The binder covered one exposed helix of 7,8-dihydroneopterin aldolase from Actinomycetota, along with the loop following it and part of a neighbouring strand and loop.

The target sequence was: MSGVADRIALTGLRARGFHGVFPEERRDGQDFVTDVVVHLDVAPAAATDDLSLTVNYAEVAGAVLEVVTGEPVDLIETVAERIARSVLDSQPVAAAVDVTVHKPGAPIEADFADVAVTVSRSRP

The starting binder was a nanobody of 116 residues: QVQLVESGGGLVQPRGSLRLSCAASGFTSDIIVLSWYRQAPGKEREMVSTINIILNKKNYSDSVKGRFTISRDNAKNTVYLHMNSLKPEDTAVYYCNANIGLDAPWGQGTQVTVSS

Predicted starting complex, target first:
């Protein structure tokens, strides 16, 4: 399972969520942006033109939104972790996944464009 | 554009039942998750239930699990929240939300009041 070179990416998936430690975040919500990179060998699917042998992007998008719109948690690290586990559990062809969760509206008094966390997970 | 209309709220006695409706119109093919939230005055908006159309998964907050059921009528583009064994603490404005991007639409809400 290690050593796969191919990848499939979903980039910039936006959804409203209520994650965070500040009262305004829990009351009003904010947009979270998620990037998912799934590591796999695409050759079997490409050789046979067989959708069942590759990642289902709709299911990955579904998994992201399931977590982001779900019960609030304090940390985007937790959001990213749960997304990574959901993708690995639902996409058997995935050898590994990188999940980046962006929080561009984070209520921090500083001049910055974004706050993000990336988690990388593979099958045991 | 997607528009959401909630209905079915009202005044109900404790242990009573209600069915809320969230009717979606417009470009509904972009909807992945439909959610019910509720907000009592002065409190945070909290997730009540979600239905993930892609994964065919339903979720419930711990406070409503076993009492509320979410369902979908594909033919009518409508999602329902069946509320049973209602308690005074369920009193809130209930909102439907469709997650389709940055400006995911909220409905106007429907008031549920459970008398004490």
């Amino acid at each position: 399972m290690s050593g796969v070179a191919d990848r499939i990416a979903l980039t910039g998936l936006r959804a409203r969520g209520f994650h965070g430690v500040f009262p305004e975040e829990r009351r009003d919500g904010q947009d979270f942006v998620t990037d998912v990179v799934v590591h796999l060998d695409v050759a079997p699917a490409a050789a046979t033109d067989d959708l069942s042998l590759t990642v289902n992007y709709a299911e990955v998008a579904g998994a992201v939104l399931e977590v982001v719109t779900g019960e609030p948690v304090d940390l985007i690290e937790t959001v990213a972790e749960r997304i990574a586990r959901s993708v690995l559990d639902s996409q058997p062809v995935a050898a590994a996944v990188d999940v980046t969760v962006h929080k561009p509206g984070a209520p921090i008094e500083a001049d910055f464009a974004d706050v993000a966390v990336t988690v990388s997970r593979s099958r045991p | 554009q997607v528009q959401l209309v909630e209905s079915g709220g009202g005044l109900v006695q404790p242990r009573g039942s209600l069915r809320l409706s969230c009717a979606a119109s417009g470009f509904t093919s972009d909807i992945i998750v439909l959610s019910w939230y509720r907000q009592a005055p002065g409190k945070e908006r909290e997730m009540v239930s979600t239905i993930n159309i892609i994964l065919n998964k339903k979720n419930y907050s711990d406070s409503v699990k076993g009492r509320f059921t979410i369902s979908r009528d594909n033919a009518k583009n409508t999602v329902y929240l069946h509320m049973n064994s209602l308690k005074p603490e369920d009193t809130a404005v209930y909102y439907c939300n469709a997650n389709i991007g940055l400006d995911a639409p909220w409905g106007q809400g429907t008031q549920v009041t459970v008398s004490s």

All structures and binding outcomes were predicted, and none was measured. Numbering ran sequentially along each chain, not by an antibody scheme. Every substitution was made in the binder, and each variant was built on the running best, which only an improvement replaced.

The first variant combined V33I, T50Y and N52M. V33 had rested on target L65, T50 had grazed target T69, and N52 had hydrogen-bonded to target E66 and the G62 backbone. The substitutions produced weaker predicted binding. No reliable complex emerged, perhaps partly because methionine could not replace the amide's hydrogen bonds.

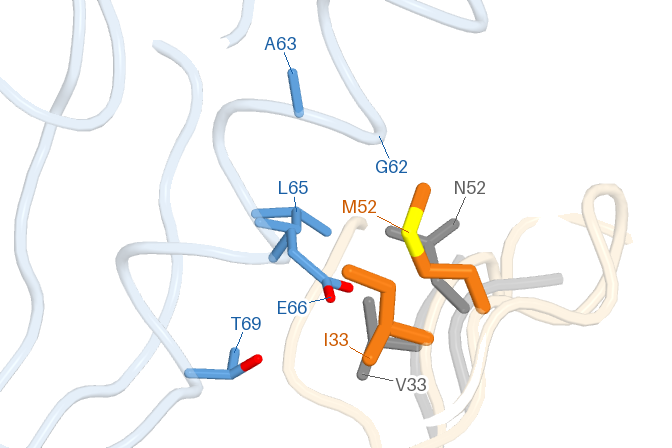
N52M and V33I are overlaid on the earlier pose near target G62, L65 and E66, with old side chains gray, new ones orange and target residues blue. The close-ups each come from a single predicted structure, whose polar contacts are dashed; the description keeps to bonds found in a majority of the models.

V33F and L55F put aromatic rings where V33 had met target L65 and L55 had met target E59 and G62. The predicted result was a loss relative to the running best. The binder could not be placed with confidence, and one or both rings may have been too bulky so close to the helix.

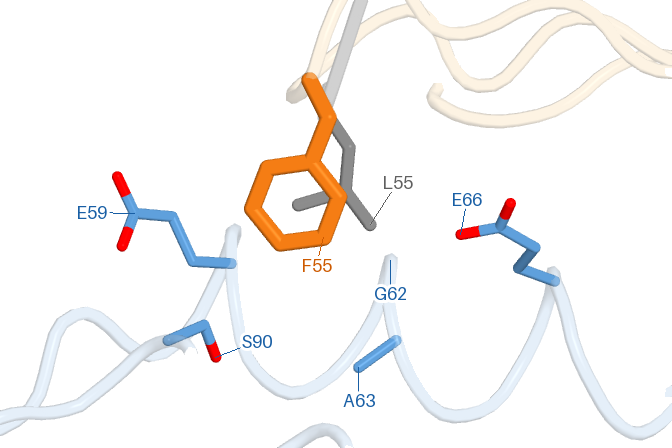
L55F is shown with target E59, G62 and A63.

N52T and N59S replaced two amides hydrogen-bonded to target E66, the first also to the target G62 backbone. The modelled grip was loosened. The binding mode became uncertain, plausibly because the shorter hydroxyl side chains could not reach the same partners.

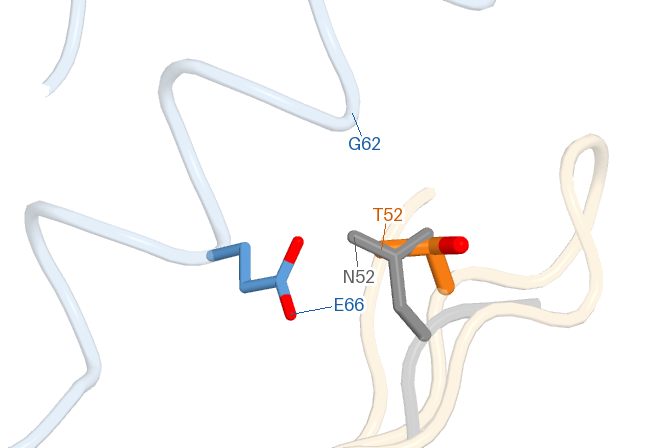
N52T is shown with target G62 and E66.

I32L and N99Q altered residues lying against target L65 and against target A15 and T69, respectively. The computed verdict was neutral, and the starting design was retained. L32 still met target L65, while Q99 kept only target A15. Binder E44 gained a salt bridge to target R26 as binder Y37 lost its contact with target F18, so gains and losses may have cancelled.

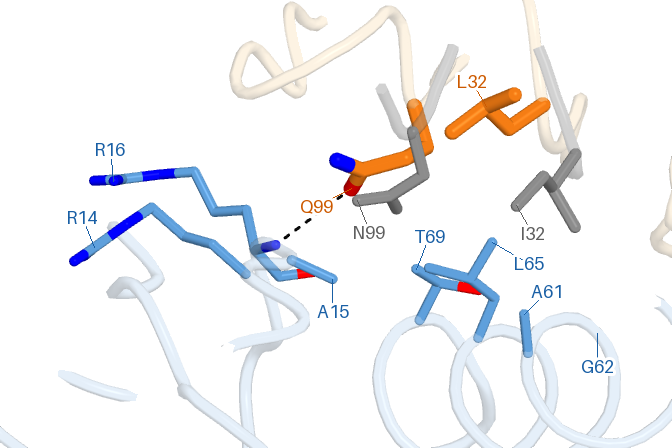
N99Q and I32L are shown with target A15, L65 and T69.

T50N, L55I and L102M changed a marginal contact with target T69, packing on target E59 and G62, and packing on target R14 and D31, respectively. Together they weakened predicted binding. No dependable pose remained to show which substitution was responsible.

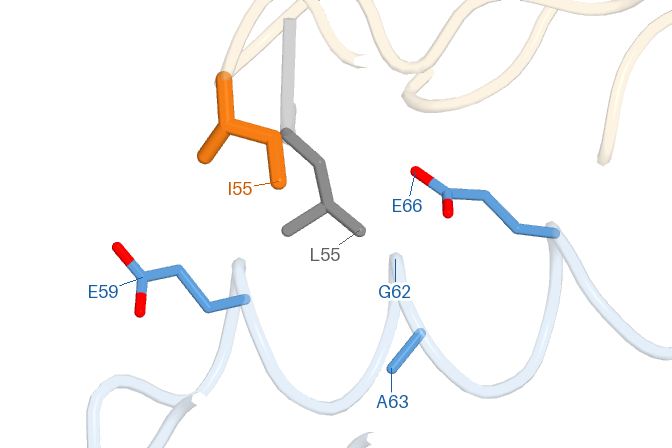
L55I appears beside target E59, G62 and A63.

S35Q lengthened a serine that had brushed target T69, and L55N replaced the leucine lying on target E59 and G62. Predicted binding fell below that of the running best. The complex was poorly defined, leaving the loss of leucine's nonpolar surface and crowding by glutamine as possible causes.

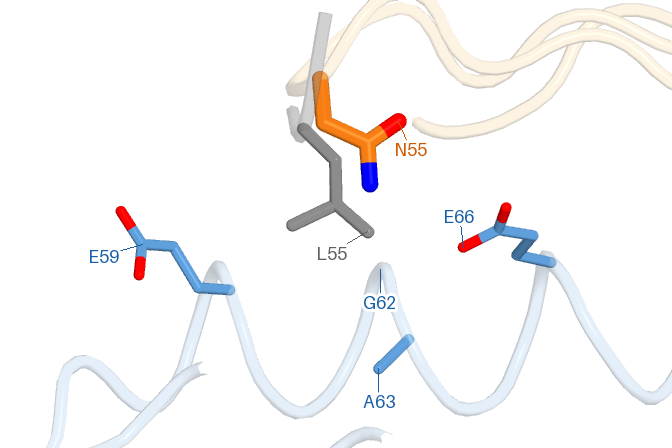
L55N appears beside target E59, G62 and A63.

The binder was next altered by I32Y and K57R, where I32 had touched target L65 and K57 had scarcely reached target E66. Its modelled grip tightened, and this variant became the running best. Y32 spread across target A58, A61, G62 and L65, while R57 formed a salt bridge with target E66 and a hydrogen bond to target S86. Binder V33 and N52 also packed against target E66, and binder L55 shifted from target G62 to A63. The small helix residues probably offered a flat bed for the ring, and arginine's broad guanidinium group could serve two partners, but neither substitution was tested alone.

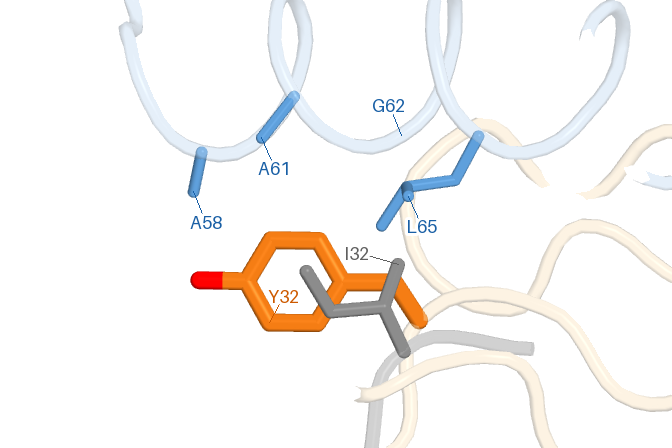
I32Y is shown with target A58, A61, G62 and L65.

V33S and N52H replaced the valine against target L65 and E66 and the asparagine bonded to target G62 and E66. The pair was predicted to be strongly destabilizing for binding. No convincing pose was found. Serine may have offered too little nonpolar surface, or histidine may have fitted the amide's site poorly.

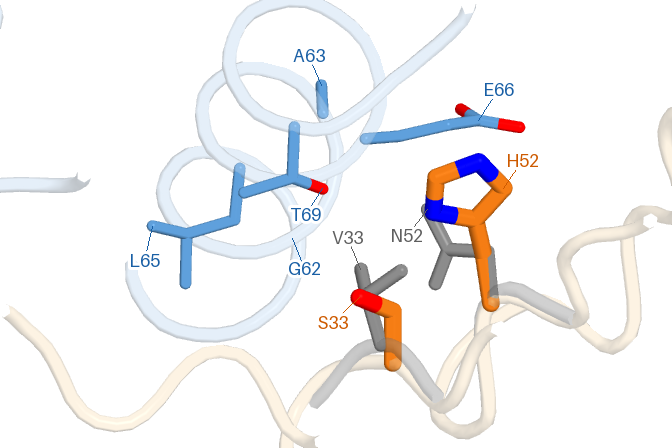
N52H and V33S are overlaid on the earlier pose near target G62, L65 and E66.

S35G removed the side chain that skimmed target T69, and N99P changed a residue then resting on target L65 and T69. The outcome was weaker predicted binding. G35 made no persistent contact, P99 kept only target T69, and binder N52 no longer packed against target E66. Besides thinning the interface, glycine and proline may have changed the local backbone conformation.

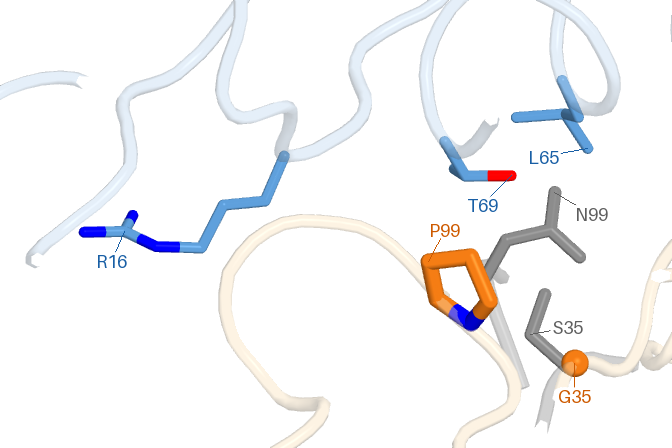
N99P and S35G are shown with target R16, L65 and T69.

S35N and I54V replaced that same serine near target T69 and an isoleucine then touching target E59. The prediction was a large gain over the running best, and both were carried forward. N35 hydrogen-bonded to the backbone and side chain of target T69, and V54 lay on target A58. Binder Y37 gained a bond to the target G70 backbone, although binder Y32 lost target G62. Asparagine seemed to have the reach to satisfy polar groups at the helix end, though valine's share could not be separated.

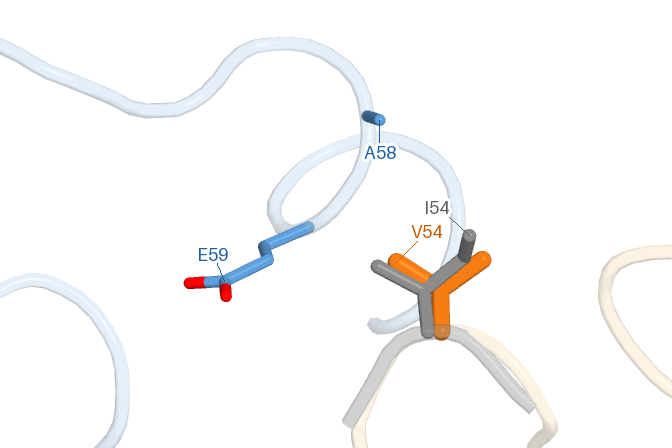
I54V is shown with target A58 and E59.

V54H and P105E altered residues seated on target A58 and F18, respectively. The modelled grip was greatly loosened. H54 touched target A58 and E59, and binder Y32 regained target G62, but E105 found no steady partner. Losing proline's packing against the aromatic ring may have outweighed the added contacts, although histidine could also have been costly.

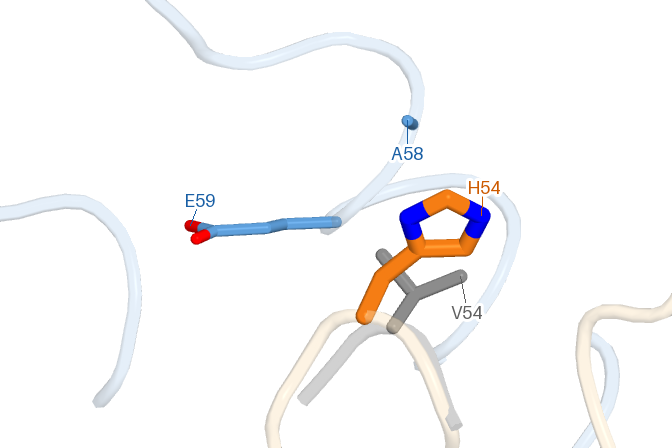
V54H is shown with target A58 and E59.

T50N, N52F and N97D came together. T50 and N97 had lightly touched target E66 and F18, respectively, while N52 had bonded to target G62 and E66. The computed verdict was strongly destabilizing. No trustworthy complex formed, conceivably because phenylalanine added bulk while removing the side-chain hydrogen bonds.

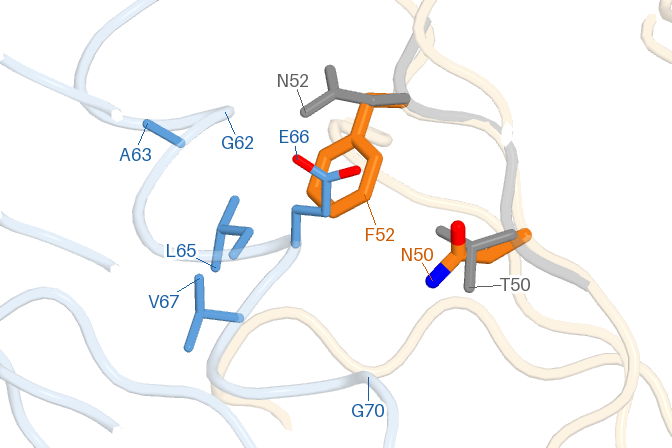
N52F and T50N are overlaid on the earlier pose near target G62, L65 and E66.

N35V, V54R and R57F replaced the amide bonded to target T69, the valine on target A58, and the arginine linking target E66 and S86. They produced far weaker predicted binding. The binder's placement became unreliable, likely in part because nonpolar side chains at positions 35 and 57 could not sustain those polar links.

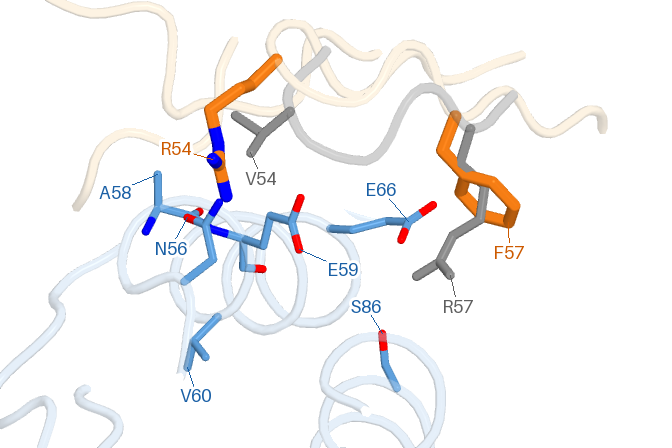
R57F and V54R are overlaid on the earlier pose near target A58, E59, E66 and S86.

Y32N, N35G and L55F changed the ring covering target A58, A61 and L65, the amide holding target T69, and the leucine on target E59 and A63. The predicted result was a large loss relative to the running best. No pose was well supported, and lost packing, lost hydrogen bonds and crowding were all plausible causes.

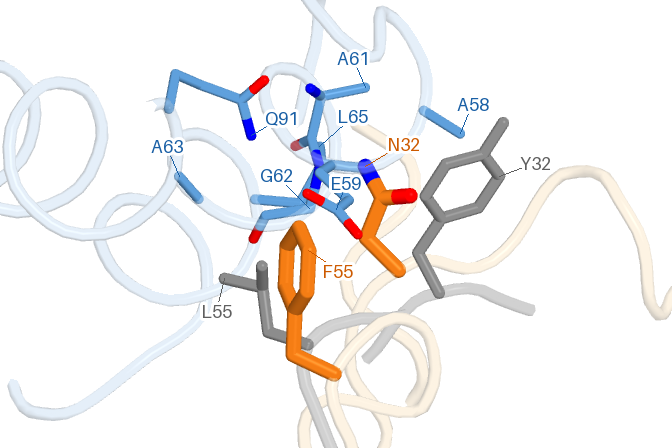
L55F and Y32N are overlaid on the earlier pose near target A58, E59, A61, A63 and L65.

Y32S and V33I altered the tyrosine over target A58, A61 and L65 and the valine against target L65 and E66. The modelled grip slackened. I33 kept both contacts whereas S32 only grazed target L65, making removal of the ring the likelier cause.

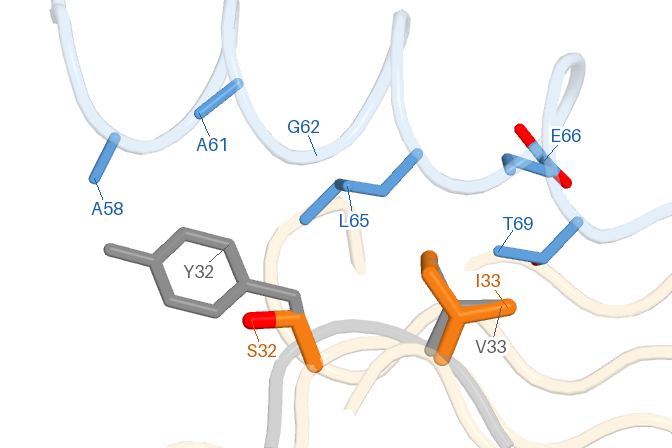
V33I and Y32S are shown with target A58, A61, L65 and E66.

I53F, N99Q and L102G were then combined. By this stage N99 touched only target L65, and neither I53 nor L102 had a steady partner. The set was predicted to stabilize binding and became the running best. Q99 reached target L65 and T69, while F53 and G102 made no lasting contact. Binder R45 gained packing on target F18, and binder N52 lost its hydrogen bond to target E66. Glutamine's reach may have helped, but N99Q had earlier appeared in a neutral variant, and the contacts did not fully explain the gain.

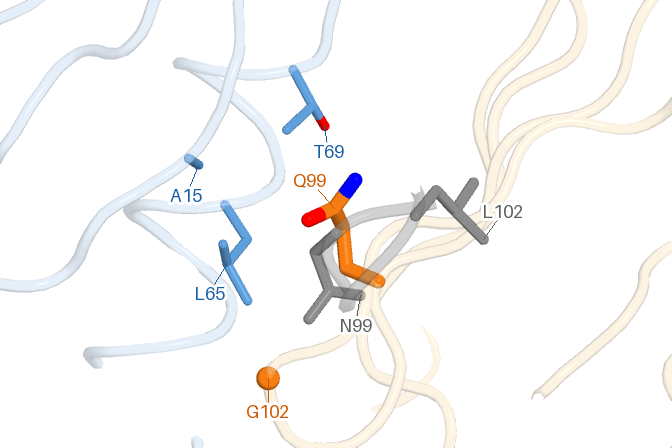
N99Q and L102G are shown with target A15, L65 and T69.

The best design overall carried I32Y, S35N, I53F, I54V, K57R, N99Q and L102G. Its interface was confidently modelled, and its predicted binding was far better than that of the start.

Its sequence was: QVQLVESGGGLVQPRGSLRLSCAASGFTSDIYVLNWYRQAPGKEREMVSTINFVLNRKNYSDSVKGRFTISRDNAKNTVYLHMNSLKPEDTAVYYCNAQIGGDAPWGQGTQVTVSS

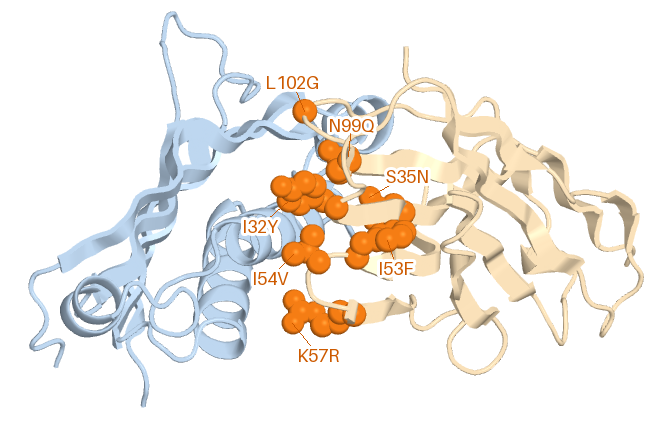
The whole final complex is shown with the target pale blue, the binder pale orange and side chains differing from the start as orange spheres.

The predictions favored a binder that combined close packing along the target helix with well-placed polar groups. Packing came from an aromatic ring at binder position 32 over target A58, A61 and L65, from aliphatic side chains at 33, 54 and 55, and from Q99. Binder N52, R57 and N59 surrounded target E66, with N52 bonded to the target G62 backbone, while binder N35 and Y37 hydrogen-bonded to the helix end around target T69. At the margins, binder R45 and W106 covered target F18, and binder M47 met target E71.

The predictions disfavored variants that replaced binder N52 or L55, shrank Y32, stripped the polar groups from positions 35 and 57, or paired H54 with E105. Because substitutions always came in groups, these preferences applied more firmly to the combinations than to any single residue.